# Nanobody variants against Mediator subunit 31

The target is Mediator of RNA polymerase II transcription subunit 31: MMAGKVLPETEEQNKIRFQVELEFVQCLANPNYIHFLAQRGYLKEQTFVNYLRYLQYWREPEYARYLKYPMCLHFLELLQHEHFRRECVSAQVSNH

The starting nanobody, numbered sequentially along its chain: QVQLQESGGGLVQAGGSLRLSCAKSGRTDIIILMGWFRQAPGKEREFVAAIMVGGPGTNYADSVKGRFTILRDKGMNTAYLQMNSLEPEDTAVYYCAALVPSRGRPGGLLFWGQGTQVTVSS

Structure prediction before any mutation:
């Protein structure tokens, strides 16, 4: 069972959603992708912010075990904070 | 509401190539991901490929790695699936999908096109 989801979808669709979300959440380990999200206004959209909150279920041990890039969880946590999201929108400089 | 329209399907000989297109229209500003799924006769719908909006993120089913490439146009309204070295086992209806954040569902909604038939003859 995929804990933390409300799913009117079929069993097949649930499996597909799991695979897609696994790939998406791991992209958050890429700072360039976070920069893209900020530049395109995603971090200002409440529906997207709610989606990031939803993805926190990947923190649970039964889900986290599938992550190849667990650093994604660190950025996922930072993105829960409005001040961090605002700084991402304002900041245009990558550090070495 | 997001609307998806596939095109580019058809009949092709084994070893051949096809390029599928998925055009997005309708009302939405945010798409997380666009992807392709397929369903062969008598089988369940299976994942083929997905691409993150604006990012380097692509993912492929093992059965198509090295043969299929998912792409998006620069305008972010069209996704493509370049299918090379086609095999009879690739015969299926191919569906475009988009994952869209929603107020009413925390995980977002998965929108589907109506599908396009790909038939690979031996």
């Amino acid at each position: 069972m995929m804990a933390g989801k409300v799913l009117p979808e079929t069993e097949e669709q649930n499996k597909i959603r799991f695979q897609v979300e696994l790939e998406f959440v791991q992209c958050l380990a890429n700072p360039n992708y976070i920069h893209f999200l900020a530049q395109r206004g995603y971090l200002k959209e409440q529906t997207f912010v709610n989606y990031l909150r939803y993805l926190q279920y990947w923190r649970e041990p039964e889900y986290a075990r599938y992550l190849k890039y667990p650093m994604c969880l660190h950025f996922l946590e930072l993105l829960q904070h409005e001040h961090f999201r605002r700084e991402c929108v304002s900041a245009q400089v990558s550090n070495h | 509401q997001v609307q998806l329209q596939e095109s580019g399907g058809g009949l092709v000989q084994a070893g051949g190539s096809l390029r599928l297109s998925c055009a997005k229209s309708g009302r939405t500003d945010i798409i997380i991901l666009m992807g392709w799924f397929r369903q062969a006769p008598g089988k369940e719908r299976e994942f083929v490929a997905a691409i993150m909006v604006g990012g380097p993120g692509t993912n492929y089913a093992d059965s198509v790695k090295g043969r299929f490439t998912i792409l998006r146009d620069k305008g972010m309204n069209t996704a493509y699936l370049q299918m090379n070295s086609l095999e009879p086992e690739d015969t299926a209806v191919y569906y475009c999908a988009a994952l869209v954040p929603s107020r009413g569902r925390p995980g977002g909604l998965l929108f589907w096109g109506q599908g396009t038939q790909v038939t690979v003859s031996s």

All structures and effects on binding here are computed predictions, not measurements.

## 1. I31M, R105Y and G107L

The binder's Ile31 and Gly107 make backbone hydrogen bonds to target Tyr42 and Arg17, respectively. Its Arg105 forms a salt bridge with target Glu9 but lies near the like-charged Arg17. Is this variant predicted to bind worse than the parent sequence, currently the starting design?

Yes, far worse, so the swaps are dropped. The model cannot place the variant reliably. Losing the salt bridge or crowding the CDR3 loop could hurt, but no single swap can be blamed.

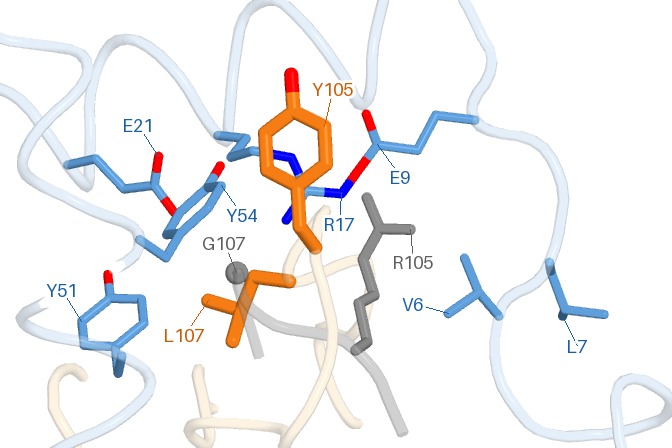
G107L and R105Y near target Glu9, Arg17 and Tyr54, with old side chains gray, new ones orange and target residues blue. In every panel, a dashed line is a polar contact in that particular model; the text counts only contacts that most of the models share.

## 2. G107T

Here only Gly107, whose backbone bonds to target Arg17, changes. Is the predicted effect on affinity enhancing, neutral or detrimental?

Detrimental, and the parent sequence stays. The binding geometry becomes uncertain. Glycine allows backbone angles that other residues resist, so branched threonine may strain the loop that meets Arg17.

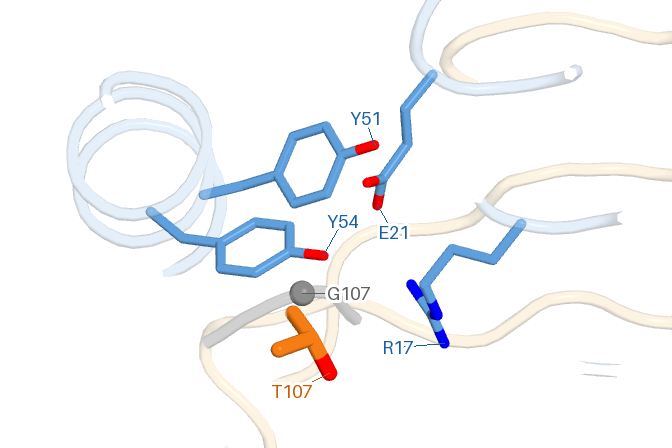
G107T with target Arg17, Glu21, Tyr51 and Tyr54.

## 3. G57L

Gly57, in the binder's CDR2, only grazes target Cys27. Does leucine improve or worsen predicted binding?

It worsens it, and the swap is set aside. No dependable arrangement of the complex emerges, so the contacts do not explain the loss.

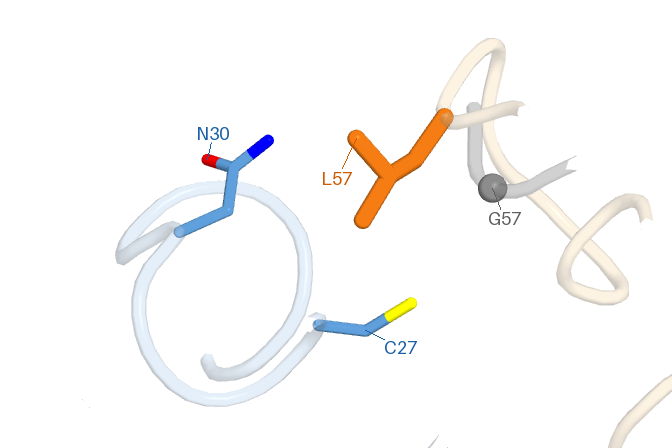
G57L with target Cys27 and Asn30.

## 4. I31T

Ile31, in CDR1, bonds to target Tyr42 through its backbone. Is the threonine variant expected to be a weaker binder than the parent sequence?

No, it is predicted to bind about as well, and the parent sequence is retained. Thr31 has no consistent contact with the target, which suggests that neither the isoleucine side chain nor that hydrogen bond is essential.

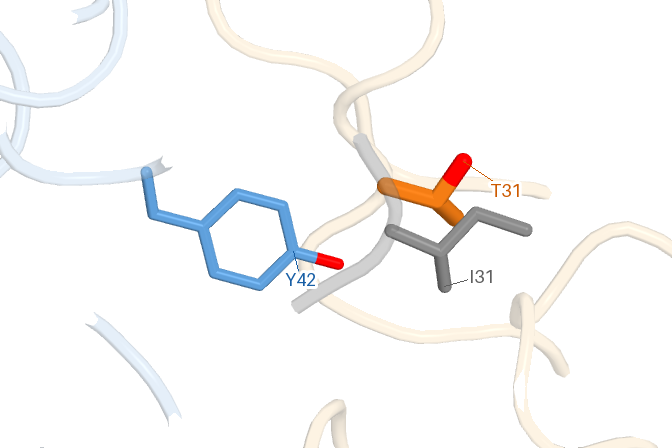
I31T beside target Tyr42.

## 5. L110E

The binder's Leu110, in CDR3, lightly contacts target Glu9, Ile16 and Arg17. How should the computed effect of glutamate be classed: enhancing, neutral or detrimental?

Strongly detrimental, so Leu110 stays. The variant has no reliable placement. Glutamate could in principle pair with Arg17, but losing a nonpolar side chain beside Ile16 probably matters more.

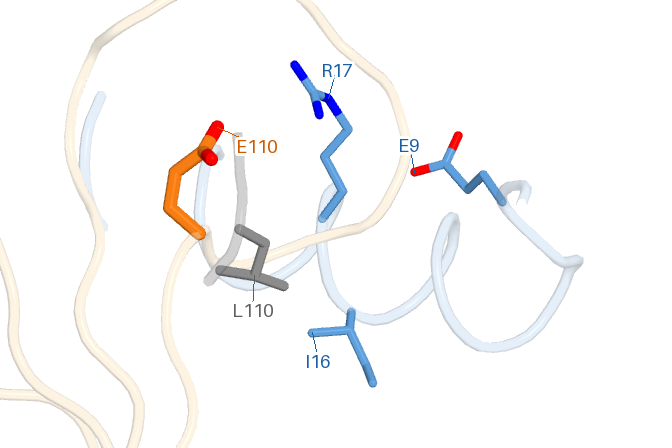
L110E with target Glu9, Ile16 and Arg17.

## 6. L110G

This swap removes the side chain that brushes target Glu9, Ile16 and Arg17. Does modelled binding get better or worse?

Much worse, and the swap is discarded. The docking is again uncertain. Glycine adds no charge, so the leucine itself seems to matter, perhaps by covering Ile16 or supporting the binder's own loop.

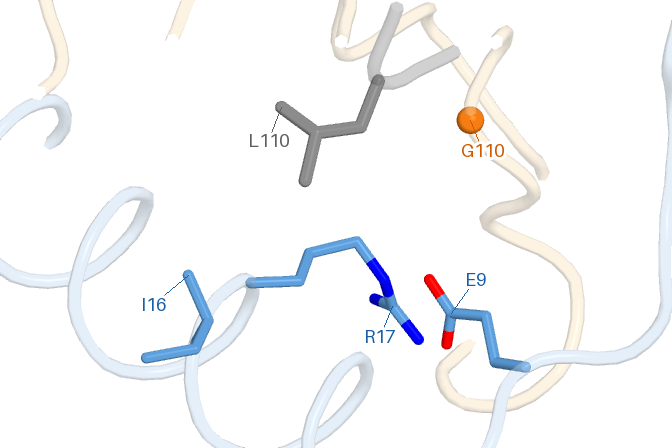
L110G with target Glu9, Ile16 and Arg17.

## 7. L109F

The neighbouring Leu109 makes only a glancing contact with target Arg17. With phenylalanine here, does predicted binding fall below that of the parent sequence?

Yes, it does, and Leu109 remains. The model settles on no clear binding mode. An aromatic ring can stack against arginine, but this one may be too bulky for the loop.

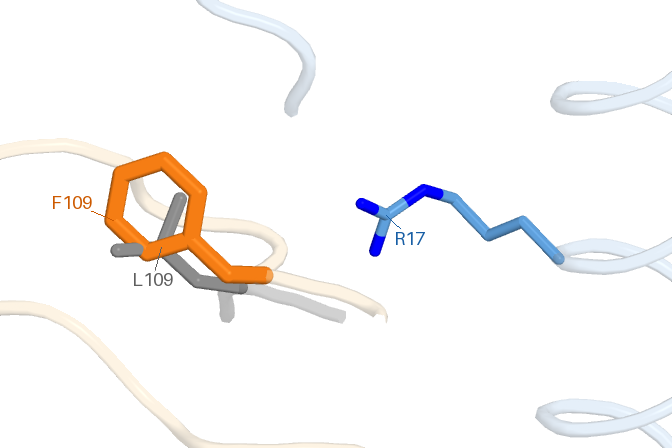
L109F beside target Arg17.

## 8. G55D, L99F and G107L

In the binder, Gly55 skims target Tyr33, Leu99 rests against Tyr51, and Gly107 hydrogen-bonds to Arg17. Are these swaps together predicted to be enhancing, neutral or detrimental?

Detrimental, and none is kept. The complex is too uncertain to read new contacts from. The loss fits the earlier replacements of Gly107, though the other swaps may contribute.

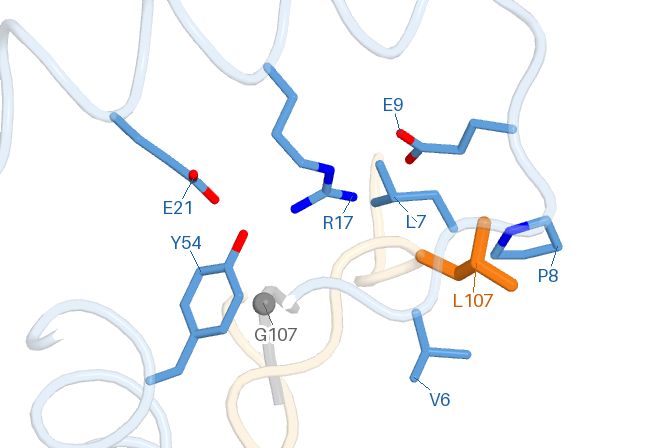
G107L near target Glu9, Arg17 and Tyr54, with the variant overlaid on the parent sequence's pose.

## 9. M52Q, G107W and L110Y

The binder's Met52 nestles against target Phe24, Cys27 and Tyr33. Gly107 bonds to target Arg17, and Leu110 lies lightly against Glu9, Ile16 and Arg17. Do the swaps help or harm predicted binding?

They harm it greatly, and the parent sequence stands. No trustworthy pose results. Glutamine brings a polar amide to a hydrophobic patch while large rings enter CDR3, and either change could be responsible.

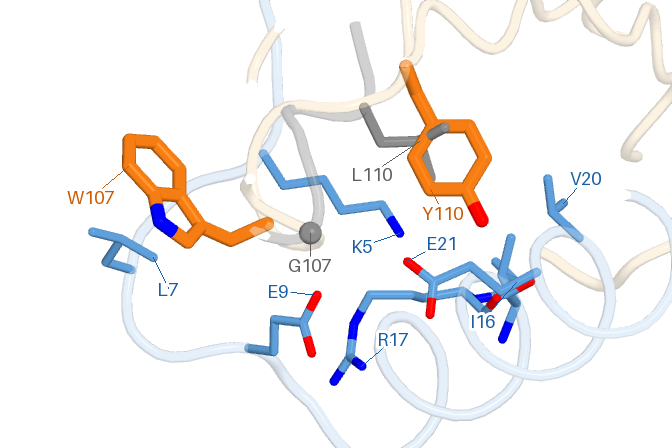
L110Y and G107W near target Glu9, Ile16, Arg17 and Val20.

## 10. I31V, L99I and G108Q

The backbones of binder Ile31 and Gly108 bond to target Tyr42 and Arg17, respectively, while Leu99 leans on Tyr51. Is the variant modelled as a poorer binder than the parent sequence?

Yes, and it is not carried forward. Its position on the target is unresolved. Since position 31 tolerates threonine, the altered branching at 99 or the lost glycine at 108 is the likelier cause.

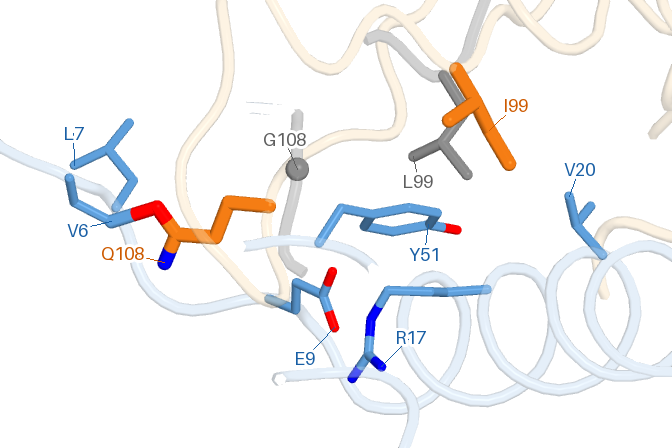
G108Q and L99I near target Arg17, Val20 and Tyr51.

## 11. G57E, P101K and R105H

Binder Gly57 grazes target Cys27, Pro101 sits against Thr47, and Arg105 pairs with Glu9 while lying close to Arg17. Is the expected effect enhancing, neutral or detrimental?

Neutral, so the parent sequence is unchanged. The binder shifts on the target. Glu57 lies against target Cys27 and Tyr33, and His105 meets Val6. Lys101 forms a salt bridge with target Glu45, hydrogen-bonds to Thr47 and presses on Thr47 and Phe48.

Elsewhere, binder Phe37 reaches target Gln19, Leu110 settles on Ile16, and binder Arg45 pairs with Glu12. Binder Ile30 and Ile32 lose target Glu45 and Phe48, respectively. The gains and losses appear to cancel.

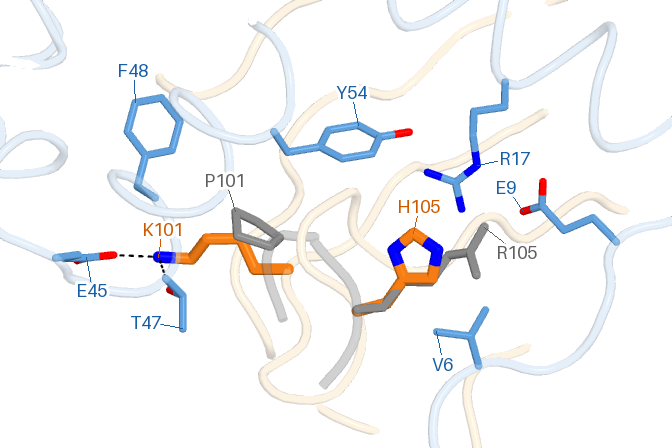
P101K and R105H with target Val6, Glu9, Glu45, Thr47 and Phe48.

## 12. L110K

Lysine now replaces the leucine that lightly touches target Glu9, Ile16 and Arg17. Does this strengthen or weaken predicted binding?

It weakens it sharply, and Leu110 is kept. The model finds no convincing pose. With either charge and with no side chain all faring badly, this position probably needs leucine's nonpolar bulk.

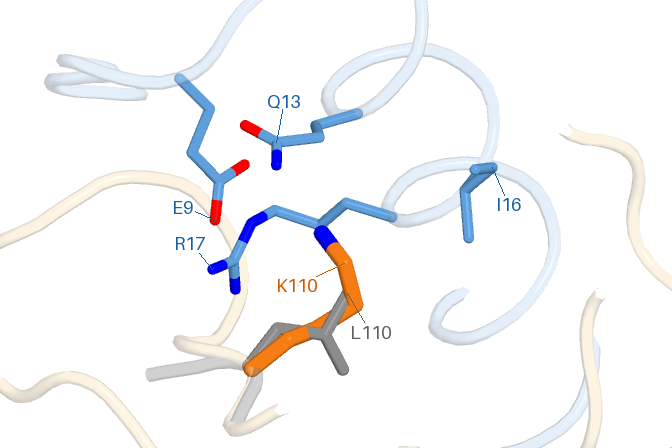
L110K near target Glu9, Gln13, Ile16 and Arg17, with the variant overlaid on the parent sequence's pose.

## 13. G107F

Phenylalanine replaces the glycine whose backbone bonds to target Arg17. Is computed binding worse than for the parent sequence?

Yes, and the swap is rejected. The placement is once more unreliable. Small polar threonine and large nonpolar phenylalanine both lose ground, which points to a need for glycine's compactness or backbone freedom.

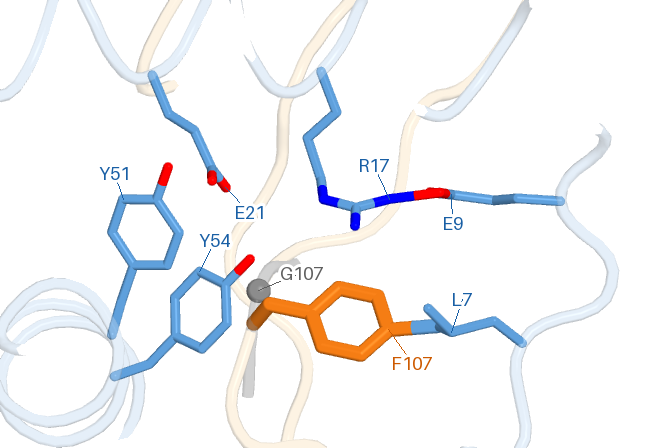
G107F with target Arg17, Glu21, Tyr51 and Tyr54.

## 14. V53A, G57L and R103G

The binder's Val53 rests on target Phe36, while Gly57 and Arg103 only brush Cys27 and Thr47, respectively. Would the predicted effect be classed as enhancing, neutral or detrimental?

Enhancing, and this variant becomes the parent sequence. Ala53 makes a backbone hydrogen bond to target Tyr33 and sits against Tyr42. Leu57 covers target Cys27 and Tyr33, a surface suited to a nonpolar side chain, while Gly103 makes no lasting contact.

G57L alone is predicted to weaken binding, so any benefit from it depends on the accompanying swaps. The smaller alanine may let CDR2 seat differently, but removing Arg103 could also matter.

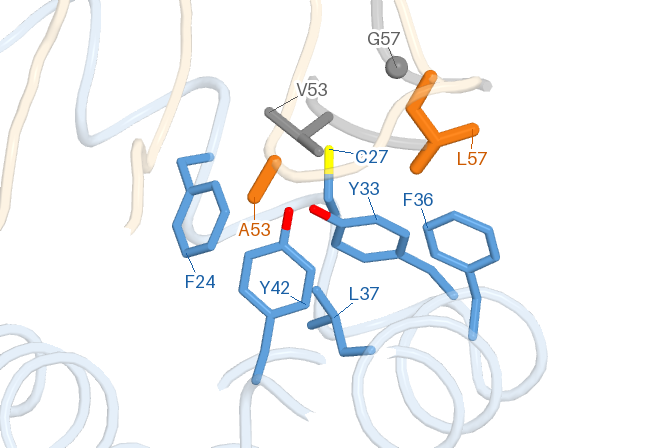
V53A and G57L with target Cys27, Tyr33, Phe36 and Tyr42.

## 15. P101L

Pro101, in the binder's CDR3, lies against target Thr47. Does leucine improve or worsen modelled binding?

It improves it greatly, and the variant takes over as the parent sequence. Leu101 packs against target Phe48 and Tyr51. Binder Phe37 also gains contact with target Gln19, Pro56 with Tyr33, and Leu110 with Ile16.

Because this swap is made alone, the gain belongs to it. Leucine probably fills the space beside the aromatic rings better than proline does, helping the rest of the binder settle.

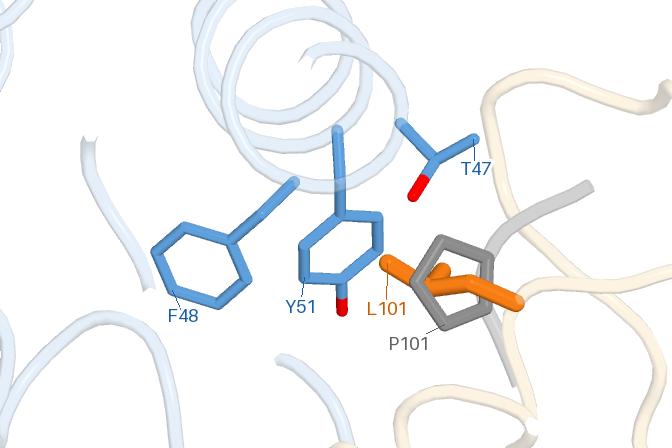
P101L with target Thr47, Phe48 and Tyr51.

## 16. A53V, L57G and L109Y

Binder Ala53 bonds to target Tyr33 and touches Tyr42, Leu57 covers Cys27 and Tyr33, and Leu109 grazes Arg17. Is this variant predicted to bind less well than the parent sequence?

Yes, far less well, so the parent sequence holds. Val53 keeps alanine's contacts, Gly57 has no stable contact, and Tyr109 reaches target Val6. Binder Gly54 loses its backbone bond to target Tyr42, Pro56 leaves Phe36, and Phe37 leaves Gln19.

A looser CDR2 is a plausible cause. However, phenylalanine at 109 is also unfavorable in the predictions, so the tyrosine may share the blame.

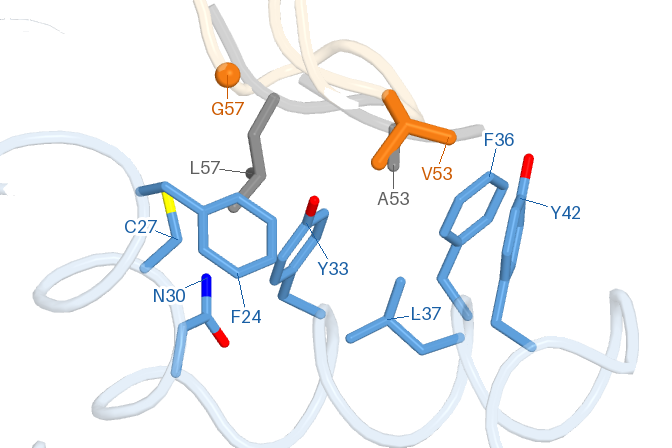
A53V and L57G with target Cys27, Tyr33, Phe36 and Tyr42.

## 17. L101V, G107A and G108E

Binder Leu101 lies against target Phe48 and Tyr51, and the backbones of Gly107 and Gly108 bond to Arg17. Is the computed effect enhancing, neutral or detrimental?

Strongly detrimental, and the swaps are not adopted. Val101 touches target Thr47 and Tyr51 but misses Phe48. Ala107 meets target Ala3 and loses the bond to Arg17, whereas Glu108 keeps its own and adds a backbone-to-backbone bond with Gly4.

Binder Pro56 loses target Tyr33 and Leu99 loses Tyr51, while Arg105 moves clear of Arg17. The new contacts near the target's N terminus apparently cannot offset the lost packing and hydrogen bond, though the swaps' separate effects are unknown.

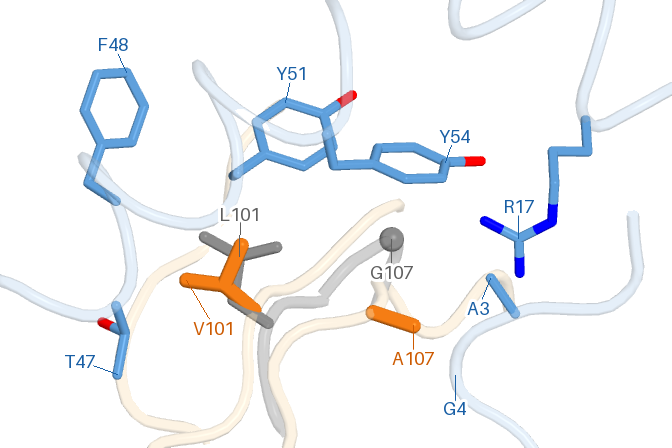
L101V and G107A with target Ala3, Arg17, Thr47, Phe48 and Tyr51.

## What the predictions favor

The best design is variant 15, which carries V53A, G57L, P101L and R103G. It is predicted to bind far better than the starting nanobody, with a confidently modelled interface.

Its sequence is: QVQLQESGGGLVQAGGSLRLSCAKSGRTDIIILMGWFRQAPGKEREFVAAIMAGGPLTNYADSVKGRFTILRDKGMNTAYLQMNSLEPEDTAVYYCAALVLSGGRPGGLLFWGQGTQVTVSS

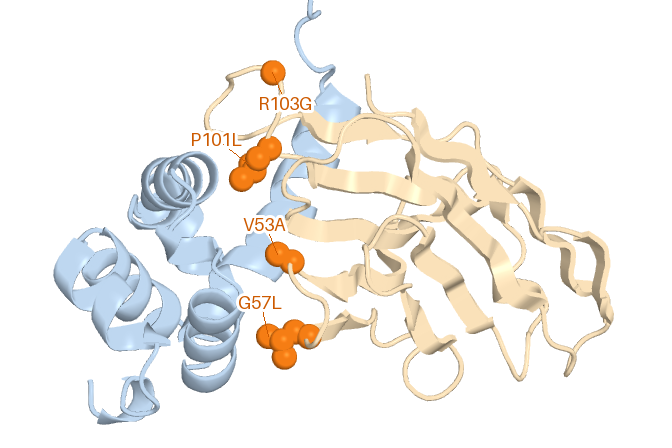
The final complex, with the target pale blue, the binder pale orange and side chains that differ from the start as orange spheres.

The predictions favor nonpolar side chains against the target's helices. The clearest case is leucine at binder position 101, which joins Ile32 on target Phe48 and Tyr51, with Leu99 covering Tyr51 and Val20. Target Ile16 is covered by Leu110 and framework residues including Phe37 and Trp112.

In CDR2, Met52 lies on target Phe24 and Cys27, Pro56 on Tyr33 and Phe36, and Leu57 on Cys27 and Tyr33. Leu57 is favored only in the company of Ala53 and Gly103. The main polar anchors are backbone hydrogen bonds, from binder Ala53 to target Tyr33, Gly54 to Tyr42, and Gly107 and Gly108 to Arg17.

The predictions argue against any side chain at binder position 107, a charge or glycine at 110, and an aromatic ring at 109. Gly108 is also safer kept, although it is only replaced alongside other swaps. Position 31 tolerates threonine, and new salt bridges bring no net gain in the variant that forms them. Overall, the modelled target prefers well-fitted hydrophobic side chains and an undisturbed glycine pair beside Arg17.